The target is gas vesicle protein K from Halobacteria, or possibly one domain of it. Its site is a mostly helical surface, rich in leucine and valine and bordered by charged side chains.

Target sequence: MELTVDDENDIQSGLTSLVVTVVELLVEALEREAVRRMESGDLSNEEIERLGQQLHRLELELERLKTEQQIEDDVDSFRGQLDDIIDDALRNIVDEEGVG

Starting sequence of the 89-residue minibinder: SEEEVERLMRRFLKEFARSGGFTAEMVVNVVRLLLAAGPPYHPLALRILQFAISLLEASGDEEDAEDAKRLERELERVEEIMEEEEEAQ

Co-folded model of the target and the binder:
């Protein structure tokens, strides 16, 4: 019996996984900017240390949340599915138009 | 609502692709999503704001300093929400 028991919980879990995925994109963008500034020499040693500590705390909180909410596999699967969809789309475009 | 969450996510992705990096507006939108997701997600919003504020303050650029002040206001709002949640217990 494929009744819809707990369908609302499944929907909430899916939306939460999407929100966390968006958060990971933002954190990656923030980290890239911080690394770029560290490499350019724009930051003092004190600024580098403060940013490193705060990034570490952020990463720990993100991992704690994904573990406690048990969404690590959903987030990993979602990202893997995106890679497959992109690869399939590129293959279909090449076959269809003969761009080569 | 689910439609509002999807609309906010589309807006975030559009801004993300356009900017090639991050903006203060992107940070605010993510924080709002985390607040709406519920109390377990509020500490993450706090950490994101702290890191983004520090990064903007390190710039030395006046526009980034103004954005950092904007994000400090959001940090105070998140702290107030978390404090109210504690009092309700």
């Amino acid at each position: 019996m494929e009744l819809t028991v707990d369908d609302e919980n499944d929907i909430q879990s899916g939306l939460t996984s999407l929100v966390v995925t968006v958060v990971e994109l933002l954190v990656e963008a923030l980290e890239r900017e911080a690394v770029r500034r560290m490499e350019s020499g724009d930051l003092s040693n004190e600024e580098i240390e403060r940013l490193g500590q705060q990034l570490h705390r952020l990463e720990l909180e993100l991992e704690r949340l994904k573990t406690e909410q048990q969404i690590e596999d959903d987030v990993d699967s979602f990202r893997g599915q995106l890679d497959d969809i992109i690869d399939d789309a590129l293959r279909n475009i090449v076959d269809e138009e003969g761009v080569g | 609502s689910e439609e509002e969450v999807e609309r906010l996510m589309r807006r975030f992705l559009k801004e993300f692709a356009r900017s090639g990096g991050f903006t203060a507006e992107m940070v605010v939108n993510v924080v709002r999503l985390l607040l709406a997701a519920g109390p377990p997600y509020h500490p993450l919003a706090l950490r994101i704001l702290q890191f983004a504020i520090s990064l903007l303050e390190a710039s030395g650029d006046e526009e980034d300093a103004e954005d950092a002040k904007r994000l400090e206001r959001e940090l105070e709002r998140v702290e107030e929400i978390m404090e109210e949640e504690e009092e309700a217990q």

All structures and effects described here are computed, not measured. Each round makes mutations in the template, the best binder so far, and is compared with it.

Does V5W+F16L+S54W reduce the binder's predicted affinity? Yes, sharply, and no reliable binding pose emerges. In the template, V5 grazes target V19, F16 rests on target A29, and S54 hydrogen-bonds to target Q54. Two bulky tryptophans may crowd the interface, but without a pose the cause stays uncertain. The starting design remains the template.

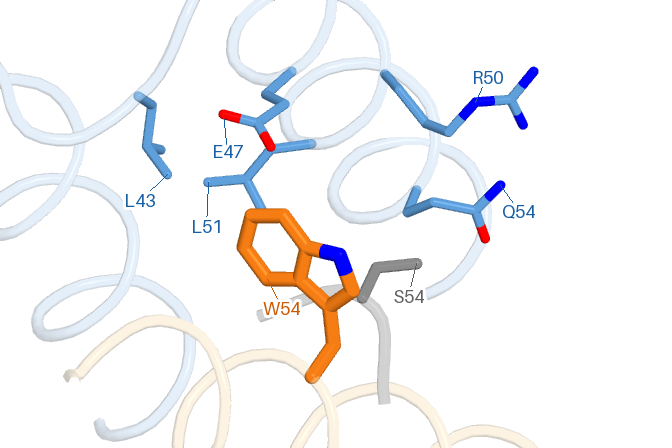
S54W beside target L43, E47, R50, L51 and Q54, with the old side chain gray, the new one orange and target residues blue. These views use one predicted model apiece and draw its polar contacts as dashes; the text goes by what most predictions agree on, which may be fewer bonds.

Is V30N+Y41A+L55D harmful or helpful? Very harmful, the prediction suggests, again with no dependable pose. The binder's V30 lies against target V23 and L26, Y41 against target T16, V20, L65 and Q69, and L55 against target E33, A34, R37 and L51. Making these side chains polar or small probably strips away nonpolar contact, so the template stays.

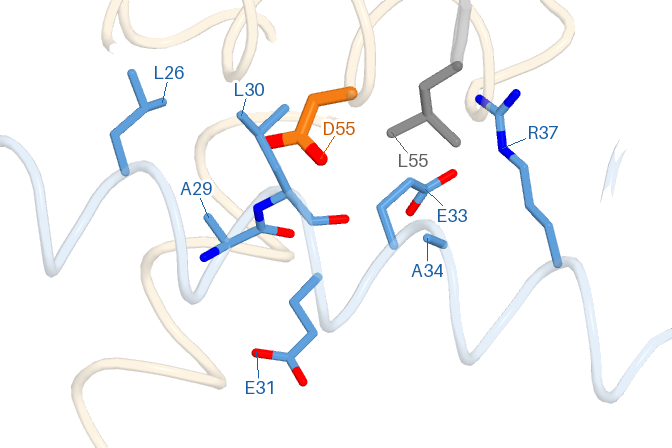
L55D, laid onto the earlier design's pose, near target L30, E33, A34 and R37.

Is this binder improved by P40L+R47F+A58M? It appears not; predicted binding hardly changes. L40 settles against target L65 and Q69, which proline only brushed, while the binder's Y41 loses Q69. F47 covers target R57, L58 and E61 as arginine did, without the like charge beside R57. M58 reaches beyond target E47 to target L43 and L51. The contacts do not explain the lack of gain, and nothing is kept.

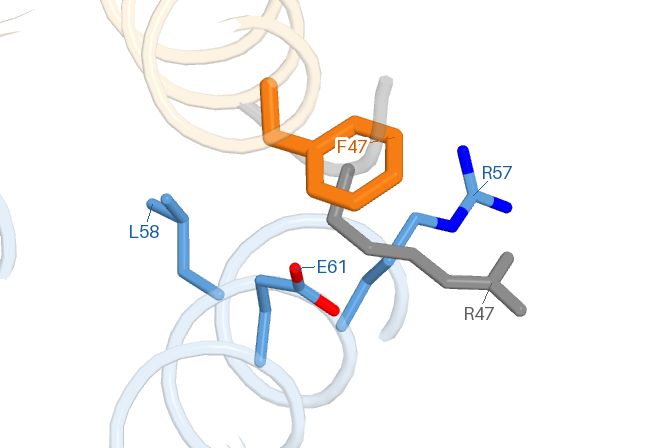
R47F beside target R57, L58 and E61.

Can you tell whether the R47Y+L55I variant gains or loses affinity? It is predicted to gain, and becomes the template. On the binder's third helix, Y47 replaces a likely repulsion from target R57 with a hydrogen bond. I55 trades target L51 for L30 and keeps its backbone hydrogen bond to target R37, which the binder's S59 now bonds to as well. Either mutation could contribute.

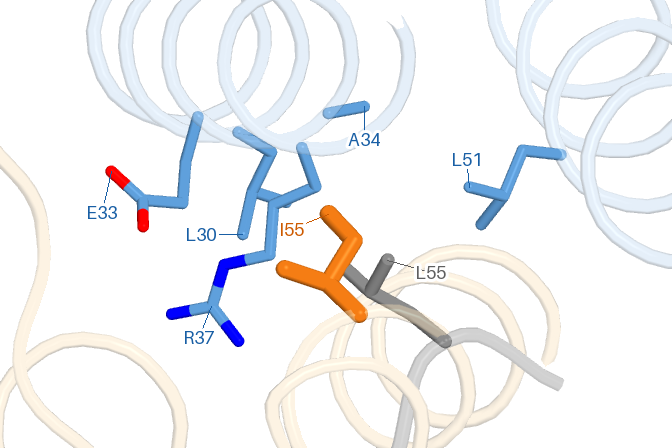
L55I among target L30, E33, A34, R37 and L51.

Does L13F+I48L+I55L reduce affinity for the target? No, the computed affinity stays about the same, and so does the template. F13 adds target V22 and I85 to its contacts with L82 and I86. L48 shifts from target V23 and L58 to L26. The binder's L55 regains target L51, while S59 loses its bond to target R37. These nonpolar swaps may simply trade one adequate fit for another.

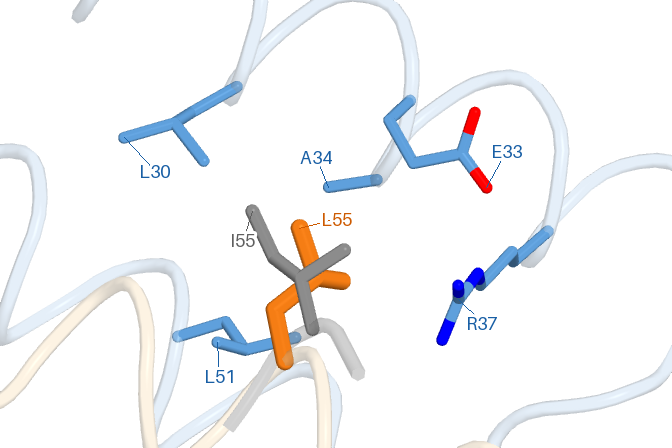
I55L among target L30, E33, A34, R37 and L51.

Is Y47R+I48L harmful or helpful? Neither, by this prediction, so it is set aside. R47 gives up the hydrogen bond to target R57 and restores the like charge, yet still covers target R57, L58 and E61. L48 touches target L26 and L58. The binder's S54 and S59 also lose their hydrogen bonds. Surface coverage may therefore matter more at position 47 than charge, unless L48 masks a cost.

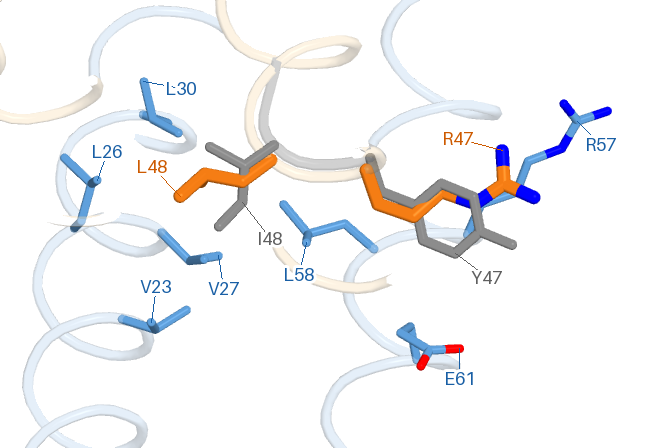
Y47R+I48L near target V23, L26, L30, R57, L58 and E61.

Is this binder improved by F16Y+A37L+A58T? It appears so in the model, and this becomes the template. On the first helix, Y16 keeps the ring against target L25 and I86, adds target A29, and hydrogen-bonds to target R32. On the second, L37 reaches target T16 and V19, where alanine made no lasting contact. T58 stays against target L43 and hydrogen-bonds to target R37. Each addition suits its surroundings, but none is tested alone.

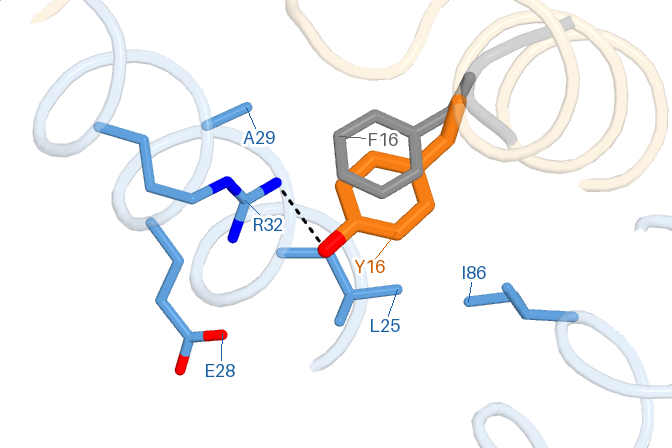
F16Y near target L25, A29, R32 and I86.

Does the F12D+L34Y+L37F variant gain or lose affinity? It loses a great deal of predicted affinity and is discarded. F12 covers target V22, L25 and L26, whereas D12 holds no lasting contact. Y34 hydrogen-bonds to the target backbone at V19 and V20, and F37 shifts from target T16 toward L15. Replacing a ring with a charge over a greasy patch is a likely cost, though the new rings may also fit poorly.

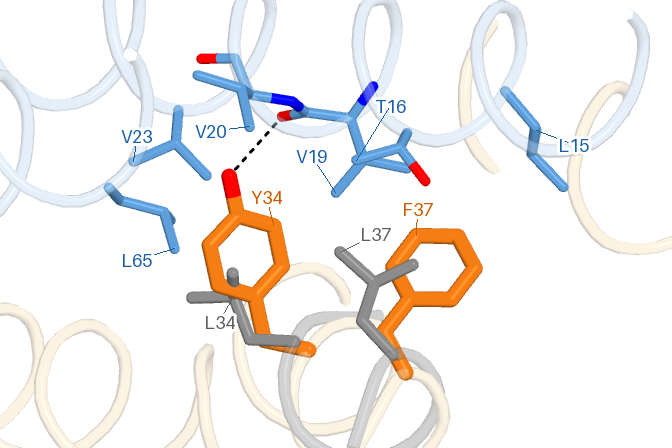
L34Y+L37F near target L15, T16, V19, V20 and V23.

Does A17L+Y47V+F51L reduce the binder's affinity? Yes, the modelled affinity falls, and the template stands. F51 spans target L30, A34, L51, Q54, L55 and L58, but leucine in its place reaches only Q54. V47 loses target E61, and L17 finds no stable partner where alanine skimmed target I86 and L90. The smaller side chains at 47 and 51 probably leave the interface underfilled.

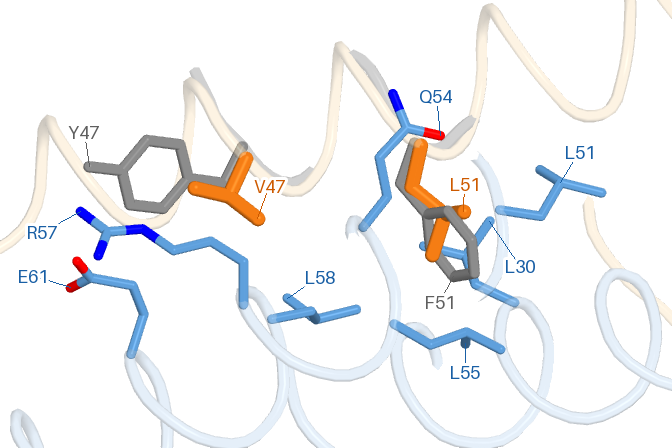
F51L+Y47V near target L30, L51, Q54, L55, R57, L58 and E61.

Is L34F+I55H harmful or helpful? Strongly harmful, apparently: the prediction finds no trustworthy pose, and both mutations are dropped. In the template, L34 sits against target V23, and I55 against target L30, E33 and A34. Rigid rings may not fit these places, and histidine also brings polarity, but either mutation could be responsible.

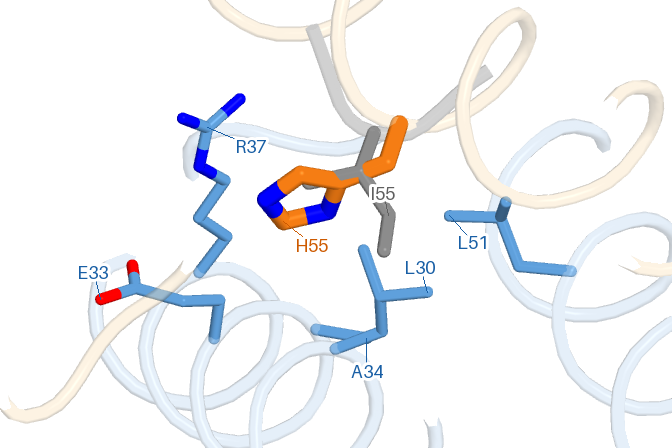
I55H near target L30, E33, A34, R37 and L51.

Is this binder improved by E2W+F12I? It appears not; computed binding is about level, and the template is unchanged. W2 reaches target L15, where glutamate had no steady partner. I12 keeps target V22 but gives up L25 and L26. Position 12 may tolerate a smaller nonpolar side chain, or the tryptophan may compensate.

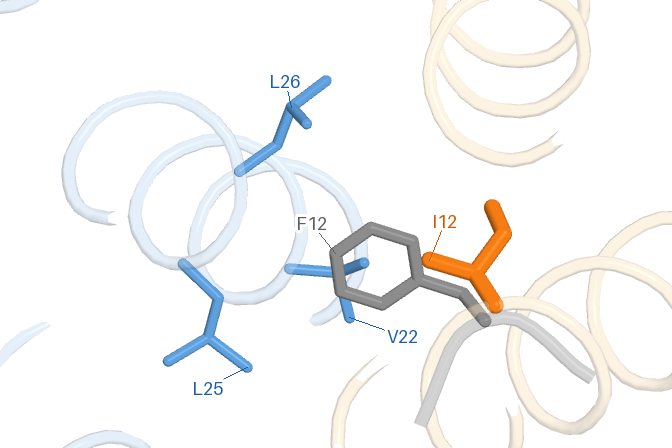
F12I beside target V22, L25 and L26.

Would you expect the F51W+A52E variant to gain or lose affinity? It is predicted to lose heavily, and is not kept. W51 picks up target V27 and E31 but leaves target A34 and L51. E52 presses a charge against target L30, which alanine only grazed, and the binder's F22 slides from target L30 and E33 to L25 and L26. An oversized ring, a buried carboxylate or both may disturb the fit.

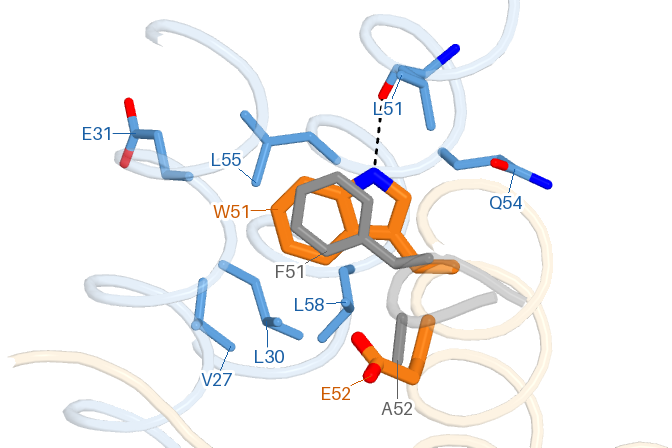
F51W+A52E near target V27, L30, E31, L51, Q54, L55 and L58.

Does E2S+L33M+P43L reduce affinity for the target? No, it raises the predicted affinity, giving a new template. S2 just brushes target L15, and M33 lies on target V19 as leucine did. The binder's L43 rests against target E61, which proline scarcely reached, and its M9 gains target V19. Removing a proline could also steady the third helix, but these modest changes do not single out a cause.

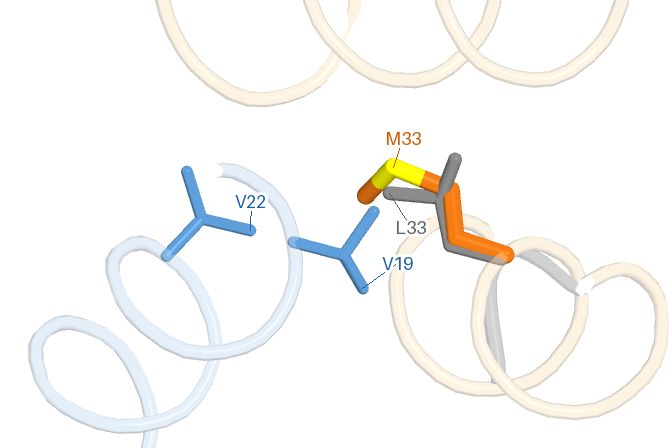
L33M beside target V19 and V22.

Is V5Y+I48K+D64N harmful or helpful? Very harmful, according to the model, so the template holds. Y5 adds target V19 to valine's contact with L15. K48 leaves target L58 and carries its charge toward target L26 and L30. On the fourth helix, N64 loses aspartate's salt bridge with target R37. Burying a charge and breaking an ion pair are both plausible costs.

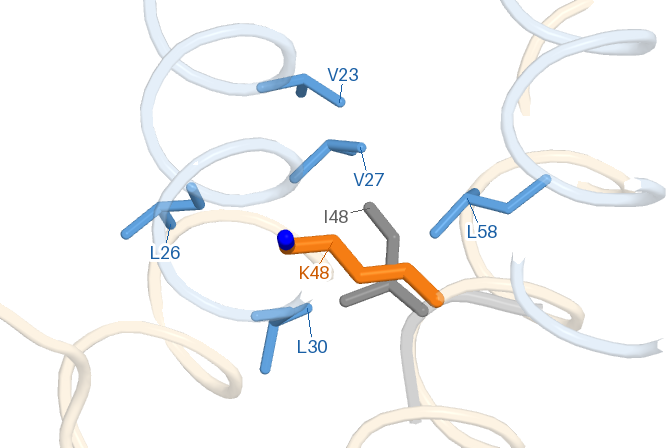
I48K among target V23, L26, V27, L30 and L58.

Is this binder improved by L37K+L43M+I48V? It appears not; predicted binding barely moves, and none is carried forward. K37 keeps leucine's contacts with target T16 and V19 and adds a hydrogen bond to T16. M43 still meets target E61, and V48 still meets target L58. Lysine may be acceptable here because its carbon chain packs while its tip finds a polar partner.

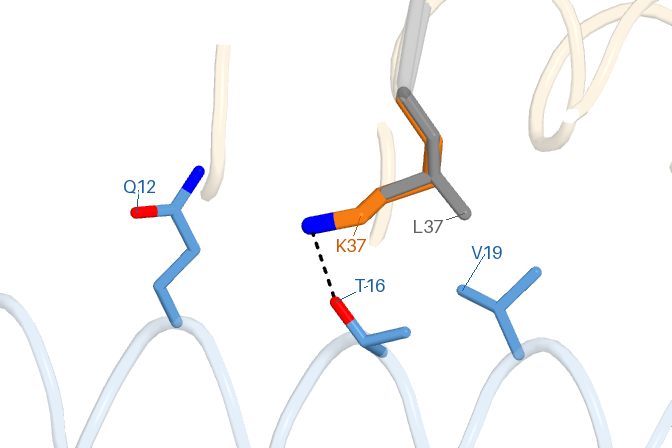
L37K near target Q12, T16 and V19.

Does the A17K+L43I+S59A variant gain or lose affinity? Neither; computed affinity is essentially unchanged, as is the template. Where alanine made only glancing contacts, K17 forms a salt bridge with target D87 and leans on target L90. I43 keeps target E61, and A59, like serine, only skims target R37. An ion pair at the rim may add little, since water competes for both charges.

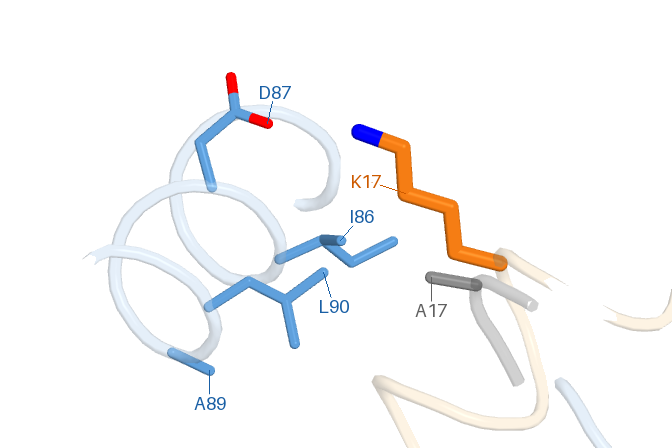
A17K near target I86, D87, A89 and L90.

Does V30M+F51K+T58A reduce the binder's affinity? Yes, the predicted loss is large, and the binder takes a different pose, so the variant is dropped. K51 abandons phenylalanine's pocket around target L30, L55 and L58 and lands on target L18. M30 moves from target L26 to V19 and V22, and A58 lacks threonine's hydrogen bond to target R37. A charge in place of the central ring plausibly drives the shift, though it is not isolated.

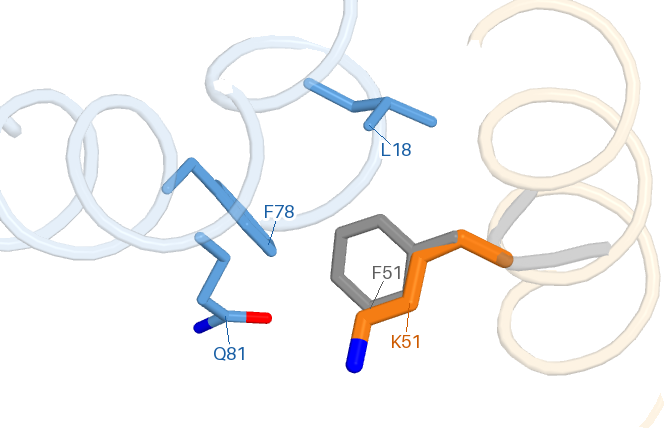
F51K near target L18, F78 and Q81, with the old binder laid onto the new pose.

The best design overall combines R47Y+L55I, F16Y+A37L+A58T and E2S+L33M+P43L. It is predicted to bind far better than the start, with a confidently modelled interface.

Final sequence: SSEEVERLMRRFLKEYARSGGFTAEMVVNVVRMLLALGPPYHLLALYILQFAISILETSGDEEDAEDAKRLERELERVEEIMEEEEEAQ

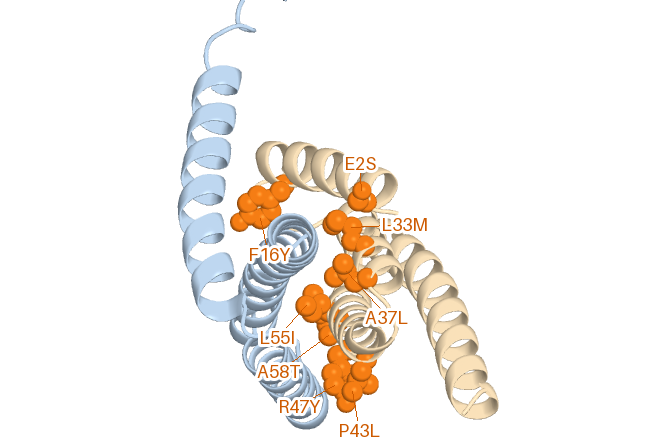
The final complex, with the target pale blue, the binder pale orange and side chains that differ from the start as orange spheres.

What does this target want? The predictions favor broad nonpolar coverage, with the caution that mutations were always tested in groups. At the center, they favor phenylalanine at binder position 51, among target L30, L51, L55 and L58; every variant replacing it fares worse. Around it, they favor isoleucine or leucine at 55, an aliphatic side chain at 48, and a large one at 47 across target R57, L58 and E61.

Along the target stretch from L15 to L26, the favored design uses nonpolar side chains at binder positions 9, 12, 30, 33 and 34, with leucine at 37, where lysine also seems tolerated. Its Y16 covers target L25 and I86, while Y41 and L44 meet target L65. Polar contacts sit at the edge, with the binder's T58 and D64 engaging target R37 and its S54 bonding to target Q54.

The predictions argue against charges facing the nonpolar core at binder positions 12, 48, 51, 52 and 55, against rings at 34, and against shrinking or enlarging F51. Extra contacts at the rim often bring no predicted gain, so the favored course is to preserve the core's fit first.